Antibody substitutions against an Aminobacterium cofactor biosynthesis protein

The starting design is an antibody Fv that sits across the C-terminal helix of its target, the dinitrogenase iron-molybdenum cofactor biosynthesis protein from Aminobacterium.

Target sequence: MRIAAAVNEPSLTSSIAERFARAPYFVILDEEGTLLETIQNPLLEQGHGAGGAAARLLSKYNIDIVIVPHVGPNAENALKLAGIKYIKAEGLTLKEALIRVKELS

Starting design: VH: QVQLQQSGAELAKPGASVNLSCKASGYTSTSYLIHWVKQRPGQGLEWIGYIAMLFEIASYNQQFKDKATLTADKSSSTAYMQLSRLTYEDSSVYYCARYTYVLGRDGYITVVWGTGTTVTVSS VL: DVLMTQIPLSLPVSLGDQASISCRSSQNLDDGNGFTSLEWYLQKPGQSPKLLIYKVSNRASGVPDRFSGSGSGTDFTLKISRVEAEDLGVYYCFQRVYGPRTFGSGTKLEIK

Predicted structure:
């Protein structure tokens, strides 16, 4: 299983970013918290449609679940179309968010 | 086969603290959570919180945040709950429950409950 | 906190009857994430709770097929197609979608 997260820093000790599409980084983890990949977000300056673009970006990485702070309708629809489930983790650390993925899934 | 061993009954005075334990024998993975649940005599179930063995991270019901402290020892597969500043309202049976989550398309959960520890707060 | 309201609080039955227990949440548990972590537990007198149903409709291992769960949004139902003596006890719904996690008030299934 591959788990993506919208994060402020490209490390396991990061907090979850405040906005999905505007996160400085995305990281990809396994269920045990192993950091598999780090993505510097290429979409930071994009105007409208950023949520959809972020979902399309993540679709290239074979993501099963994405950890986001919250999600709007456009991002939600784009994630659904990409076959990526999401977990809301506003205010959590990445470690706490990974535990929530396990608890909710 | 996984079994949960809960510590024995506690008799305590108001204002004291007690330490309860919950040991998961026969299981070597650290990818589980131990939930704690309170049940007053003749009443329903109240969720206290959990301790996740991965990273040893606790999450609490706000109502119990100043009452309960959840910790774990991964090496002994044991979870602990300390109840502090006991009052008569803390007299209850306290259960631990081990949740194991299998993720993925065919994912499922397994839940094993301990037999409960009775705490009696009396003068 | 998410309030879980169970109806009825007491359900007297004859053996062999169908039983139906309702659980209503104060918030939508289908919050668009594709996970509906709603469970049903049975607690027999003097015993610990036992998991019956997880994720609304999935039977836990070893649970007979006479138990079924259904529902979505805020409304969930546990049905027992043919009540047996071993089914007597108190049934609780439980949500793990929002913090704090919350149990329903309980439904006692008992003989008429």
């Amino acid at each position: 299983m591959r788990i993506a997260a919208a994060v402020n820093e490209p490390s396991l000790t990061s907090s979850i970013a405040e906005r999905f599409a505007r996160a400085p980084y995305f990281v990809i983890l396994d269920e045990e918290g192993t950091l598999l990949e780090t993505i510097q977000n290429p979409l930071l300056e994009q105007g409208h449609g950023a949520g959809g673009a972020a979902a399309r970006l993540l679709s290239k990485y074979n993501i099963d679940i994405v950890i986001v702070p919250h999600v709007g309708p456009n991002a939600e629809n784009a994630l659904k179309l990409a076959g990526i489930k999401y977990i809301k983790a506003e205010g959590l650390t990445l470690k706490e968010a990974l535990i929530r993925v396990k608890e909710l899934s | 086969q996984v079994q949960l061993q809960q510590s024995g009954a506690e008799l305590a005075k108001p204002g004291a603290s007690v330490n309860l334990s919950c040991k998961a024998s026969g299981y070597t993975s650290t990818s589980y959570l131990i939930h704690w649940v309170k049940q007053r005599p003749g009443q329903g179930l109240e969720w206290i919180g959990y301790i996740a063995m991965l990273f040893e991270i606790a999450s609490y019901n706000q109502q119990f945040k100043d009452k309960a402290t959840l910790t774990a020892d991964k090496s002994s597969s044991t979870a602990y709950m300390q109840l502090s500043r006991l009052t008569y309202e803390d007299s209850s049976v306290y259960y631990c429950a081990r949740y194991t989550y299998v993720l993925g398309r065919d994912g499922y959960i397994t839940v094993v409950w301990g037999t409960g520890t009775t705490v009696t707060v009396s003068s | 906190d998410v309030l879980m309201t169970q109806i009825p609080l007491s359900l007297p039955v004859s053996l062999g009857d169908q039983a139906s227990i309702s659980c209503r949440s104060s918030q939508n548990l289908d919050d668009g994430n594709g996970f509906t972590s709603l469970e049903w537990y049975l607690q027999k007198p003097g015993q610990s709770p036992k998991l019956l149903i997880y994720k609304v409709s999935n039977r836990a291992s070893g649970v007979p097929d006479r138990f079924s769960g259904s529902g979505s949004g805020t409304d969930f139902t546990l049905k027992i197609s043919r009540v047996e003596a071993e089914d007597l006890g108190v049934y609780y719904c439980f949500q793990r979608v929002y913090g704090p996690r919350t149990f329903g008030s309980g439904t006692k299934l008992e003989i008429k």

Every structure here is a computational prediction, and every outcome is calculated from the modelled interface rather than measured. Numbering is sequential along each chain, and binder residues are marked VH or VL.

Hydrophobic side chains, mostly from CDR-H2, surround target I99, while VH Y101 lies against target K102 and E103. VL F35 rests where the helix end meets a strand, and VL R101 forms a salt bridge with target E103.

1. Q: VH A52 touches target I99, and VL D31 grazes target Y86. What do VH A52D and VL D31K do together?

A: The pair is predicted to be neutral, so the start remains the baseline. VH D52 adds a salt bridge to target K102, while VL K31 finds no steady partner. Hydrogen bonds appear at target E31 and E32 but vanish at R100 and S105, so gains and losses may cancel.

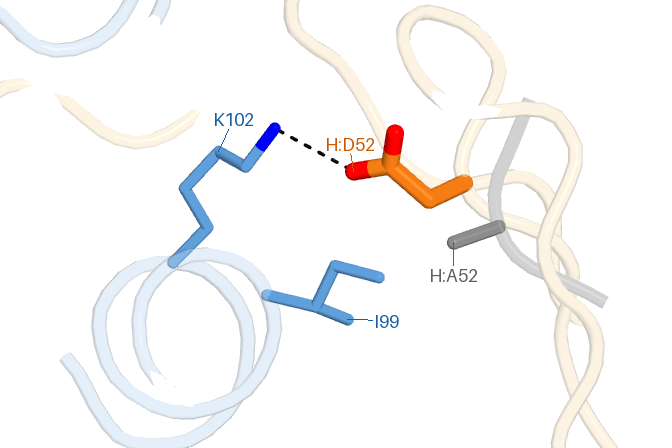
VH A52D beside target I99 and K102, with the old side chain gray, the new one orange and target residues blue. Here and below, any dashes link polar atoms that lie close in one sampled model; the text goes by what most predictions agree on, which may be fewer bonds.

2. Q: The backbone of VL V97 hydrogen-bonds to target R100, and VL R101 pairs with target E103 near the like-charged R100. How do VL V97Y and VL R101W fare?

A: Predicted affinity decreases sharply. The variant cannot be placed reliably, so its contacts are unknown. Added bulk and the removal of a charge partner are both plausible causes.

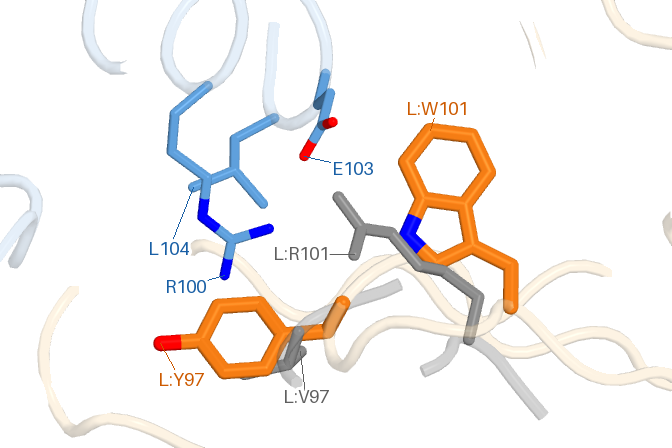
VL V97Y and VL R101W with target R100, E103 and L104.

3. Q: VH F55 contacts target L12, K95, L98 and I99, while VL F35 contacts target K85, I87, L104 and S105. What follows from VH F55Y with VL F35W?

A: Computed binding goes up, and both substitutions enter the baseline. VL W35 keeps the old contacts and also reaches target I65, whereas VH Y55 touches only target K95 and I99. The larger indole probably fills its largely hydrophobic site better, though neither substitution is tested alone.

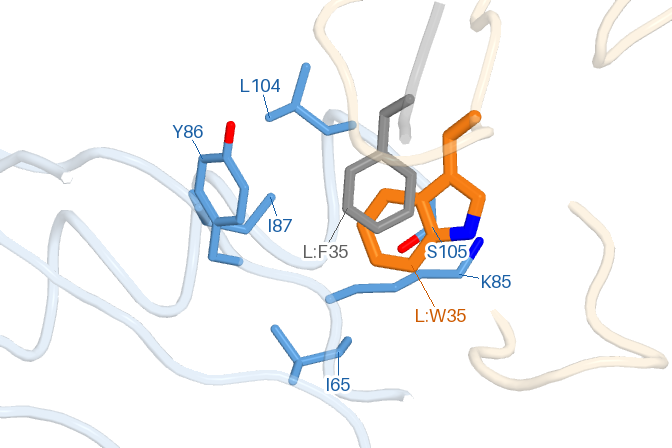
VL F35W among target I65, K85, I87, L104 and S105.

4. Q: VH Y55 now meets target K95 and I99, and VL R101 still pairs with target E103. What if the reversion VH Y55F accompanies VL R101Y?

A: This combination is predicted to be deleterious. VH F55 regains target L98, and VL Y101 hydrogen-bonds to target R100 and E103. Neutral hydrogen bonds may be a poor exchange for the salt bridge, but the reversion could also contribute.

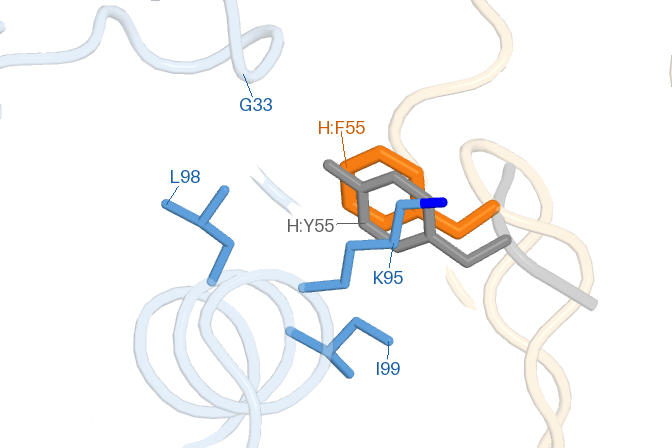
VH Y55F near target K95, L98 and I99.

5. Q: VH L103 leans against target M1 and K102. Does shortening it through VH L103V matter?

A: Predicted affinity is essentially unchanged, and the baseline keeps leucine. Valine holds both contacts and also meets target V101, suggesting that either aliphatic shape suits this spot.

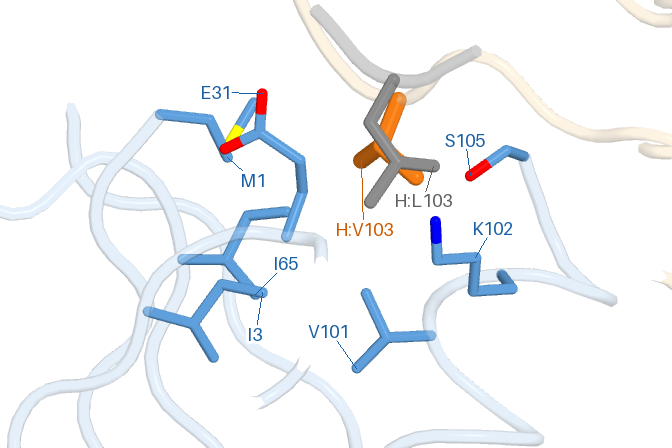
VH L103V with target M1, V101 and K102.

6. Q: VL R96 donates a hydrogen bond to the backbone of target E103. What comes of VL R96K, which preserves the charge?

A: Predicted affinity increases, and the lysine is carried forward. The old bond disappears, and the backbone of VL K96 bonds to target R100. VL S37 switches from the backbone of target L104 to that of E103, and VL K55 recovers its bond to the backbone of target S105. The slimmer side chain may let these loops settle better around the helix end.

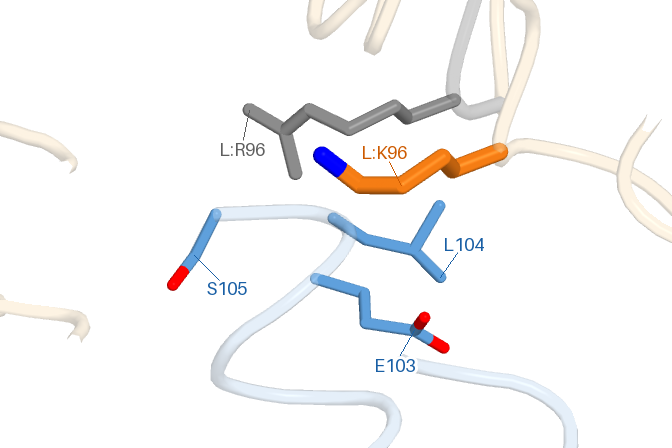
VL R96K beside target E103, L104 and S105.

7. Q: VH H35 only brushes target E103, while VL W35 covers the patch around target I65, I87 and L104. What is the effect of VH H35K plus VL W35I?

A: Computed binding goes down steeply. No dependable arrangement of the complex emerges. Isoleucine may be too small to replace the flat indole, although the new lysine could be disruptive too.

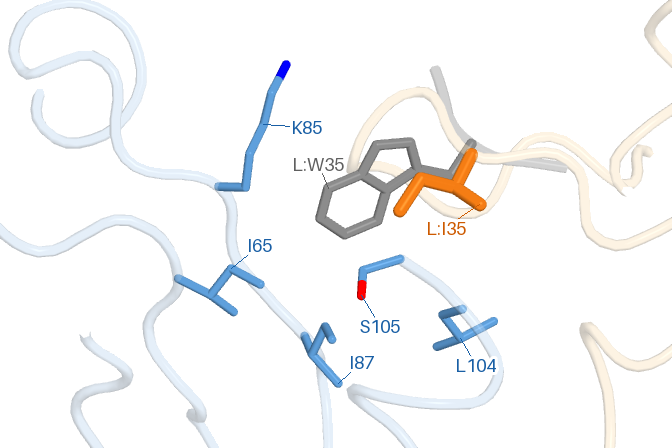
VL W35I, overlaid on the baseline's pose, with target I65, K85, I87 and L104.

8. Q: VH Y50 touches target I99, and VL W35 spans target I65, K85, I87, L104 and S105. How do different rings, VH Y50W and VL W35H, compare?

A: They are predicted to be strongly deleterious. VH W50 still meets target I99, although VH I57 loses that contact. VL H35 makes just a hydrogen bond to target K85, so uncovering the hydrophobic patch is a likely part of the cost.

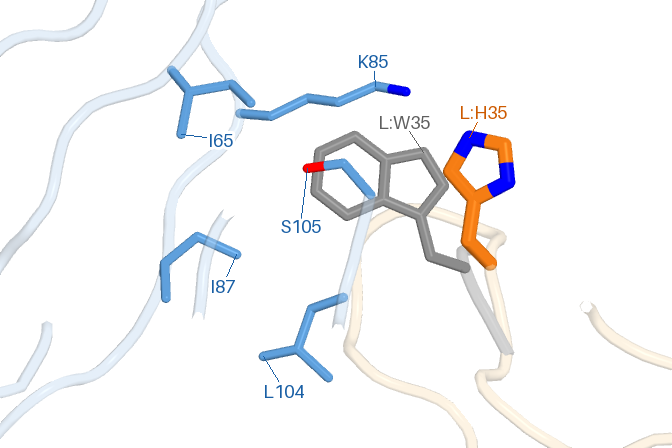
VL W35H with target I65, K85, I87, L104 and S105.

9. Q: VH Y101 lies along target K102 and E103, and VL W35 reaches from target I65 to the helix end. Where do VH Y101L and VL W35F lead?

A: To a large decrease in predicted affinity. The model is too uncertain to supply contacts. Phenylalanine at VL 35 sits against the target in the starting design, so suspicion falls on losing the VH tyrosine, or on the combination.

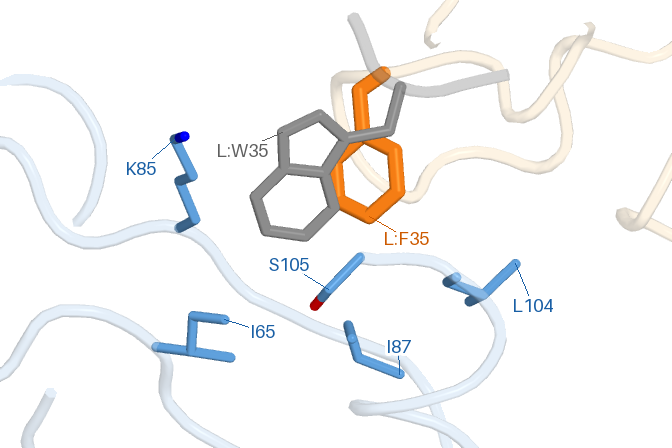
VL W35F beside target I65, I87 and L104.

10. Q: VH Y55 contacts target K95, and VH Y101 contacts target K102 and E103. What happens with VH Y55F and VH Y101E?

A: Computed binding goes far down, and no trustworthy placement is found. Glutamate might have paired with target K102, but it removes an aromatic surface and could repel target E103. The share due to VH Y55F cannot be separated.

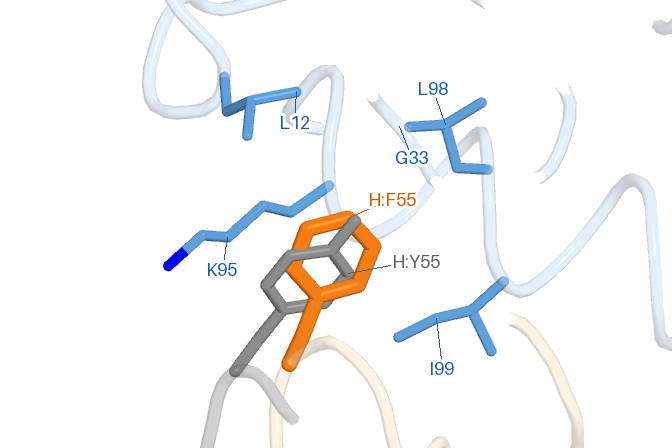
VH Y55F with target L12, K95, L98 and I99.

11. Q: VH I57 rests against target K95, E96 and I99, while VL R101 bridges to target E103. What do VH I57N and VL R101Y bring?

A: Predicted affinity decreases greatly. VH N57 merely skims target E96 and I99. VL Y101 bonds to target R100 and touches E103 without balancing its charge. Reduced nonpolar contact and the missing salt bridge probably both count.

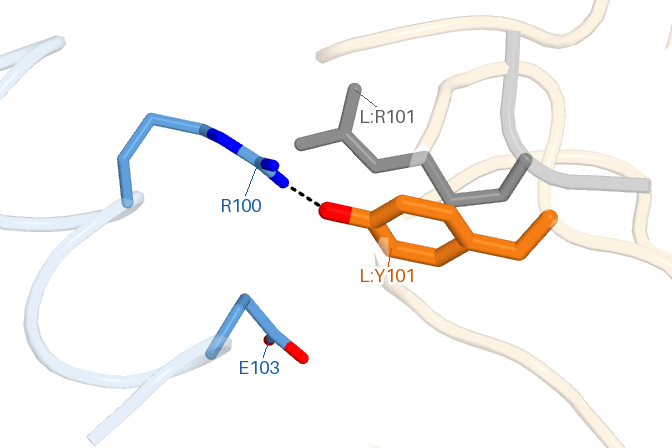
VL R101Y beside target R100 and E103.

12. Q: VH S31 hydrogen-bonds to target K102, and VH L54 has no consistent contact in this baseline. How does the design respond to VH S31H and VH L54Q?

A: The pair is predicted to be beneficial and joins the baseline. VH H31 lies against target E32 and hydrogen-bonds to it, while VH Q54 bonds to that residue's backbone. Polar donors seem to suit this acidic loop, though the credit cannot be divided between them.

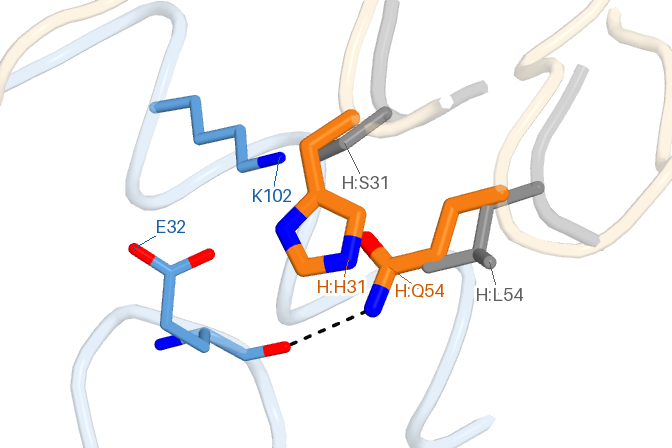
VH S31H and VH L54Q with target E32 and K102.

13. Q: VH Y101 still meets target K102 and E103, and VL W35 the patch around target I87. What results from VH Y101V with VL W35F?

A: Computed binding goes down. VL F35 touches the same residues as tryptophan, but VH V101 retains only target K102. VL N33, S37 and K55 lose hydrogen bonds to target K85, E103 and S105, respectively. The smaller side chains may shift how the antibody sits.

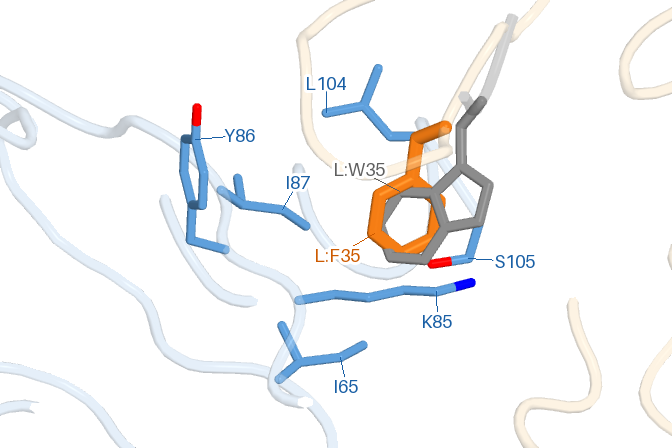
VL W35F among target I65, K85, I87, L104 and S105.

14. Q: VH A52 sits against target I99, and VL R101 pairs with target E103. What about VH A52P with VL R101S?

A: The change is predicted to be severely deleterious. With no reliable model of the complex, contacts cannot explain it. Serine cannot form the salt bridge, and proline may distort CDR-H2.

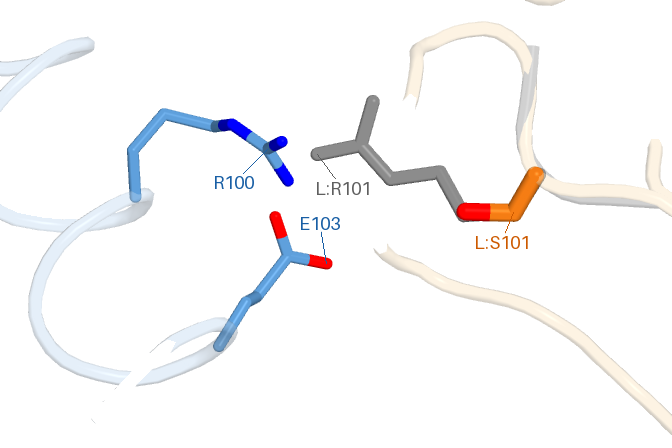
VL R101S, overlaid on the baseline's pose, with target R100 and E103.

15. Q: VH Y55 contacts target K95, and VH G104 scarcely reaches target M1. How do VH Y55D and VH G104L perform?

A: Predicted affinity decreases markedly. VH D55 touches target K95 and I99 without forming a salt bridge, and VH L104 reaches target M1 and I65. Although other contacts form at target E103, VH Q54 loses target E32, VH L103 loses target K102, and VL S37 loses target E103. Charge beside a hydrophobic surface, or a loop strained by replacing glycine, could be responsible.

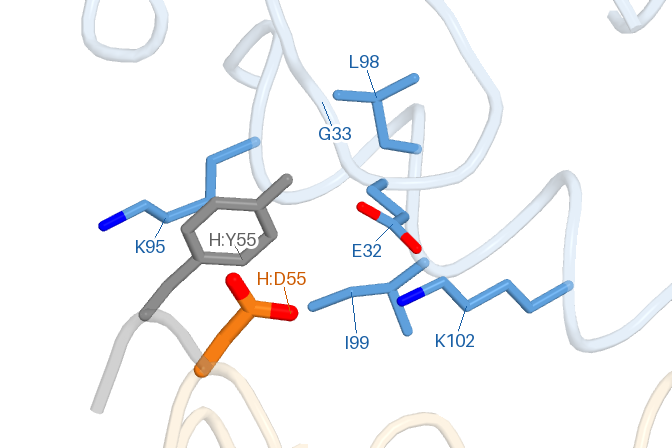
VH Y55D near target K95, L98 and I99.

16. Q: VL N33 hydrogen-bonds with target K85 and Y86, and VH Y101 contacts target K102 and E103. What is the outcome of VH Y101V with VL N33I?

A: Computed binding goes down by a wide margin. VL I33 touches target K80, K85 and Y86 without hydrogen bonds, and VH V101 again keeps only target K102. VL S37 and K55 lose their bonds to the helix end. These losses apparently outweigh gains that include a salt bridge from VL D31 to target K88.

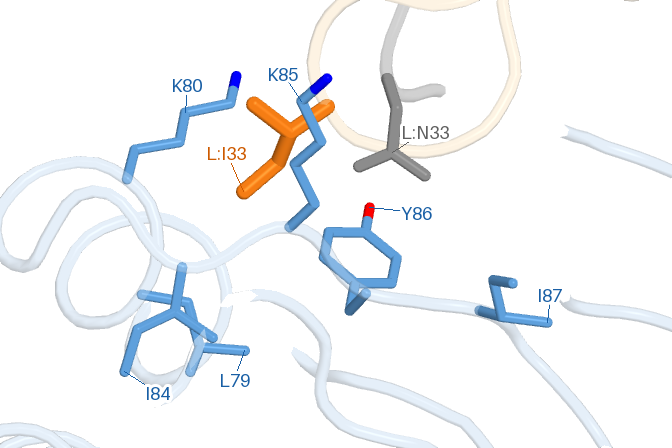
VL N33I with target K80, K85 and Y86.

The best design is the baseline from trial 12, carrying VH S31H, L54Q and F55Y with VL F35W and R96K. Its predicted binding is far better than that of the start.

Final design: VH: QVQLQQSGAELAKPGASVNLSCKASGYTSTHYLIHWVKQRPGQGLEWIGYIAMQYEIASYNQQFKDKATLTADKSSSTAYMQLSRLTYEDSSVYYCARYTYVLGRDGYITVVWGTGTTVTVSS VL: DVLMTQIPLSLPVSLGDQASISCRSSQNLDDGNGWTSLEWYLQKPGQSPKLLIYKVSNRASGVPDRFSGSGSGTDFTLKISRVEAEDLGVYYCFQKVYGPRTFGSGTKLEIK

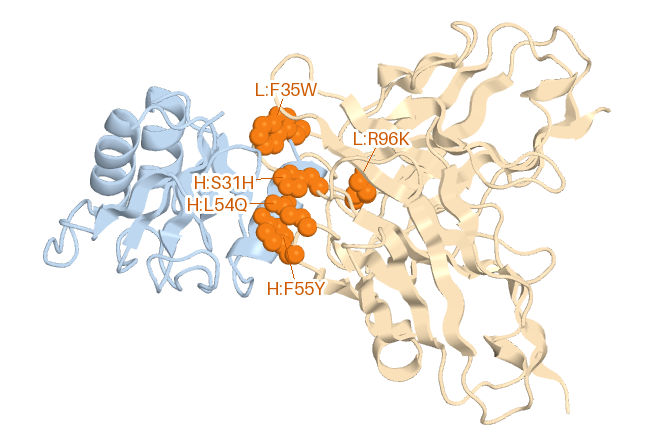
The final complex, with the target pale blue, the binder pale orange and side chains that differ from the start as orange spheres.

The predictions favor a binder that covers the target's C-terminal helix and holds the surfaces on either side. They prefer large aromatics at two places: tryptophan at VL 35 over target I65, I87 and L104, and tyrosine at VH 101 along target K102 and E103. VH Y50, A52, Y55 and I57 supply uncharged, largely nonpolar cover for target K95 and I99, while VH 103 accepts leucine or valine.

Among polar residues, they favor arginine at VL 101 for target E103, hydrogen-bonding side chains at VH 31 and 54 for target E32, and asparagine at VL 33 for target K85 and Y86. Lysine at VL 96 is the only gain isolated by a single substitution; the other preferences are inferred from pairs.

The predictions argue against shrinking the two aromatics, giving up the salt bridge to target E103, or placing small polar side chains at VH 55 and 57. New contacts appear to offer little when they displace the hydrogen bonds around the helix end.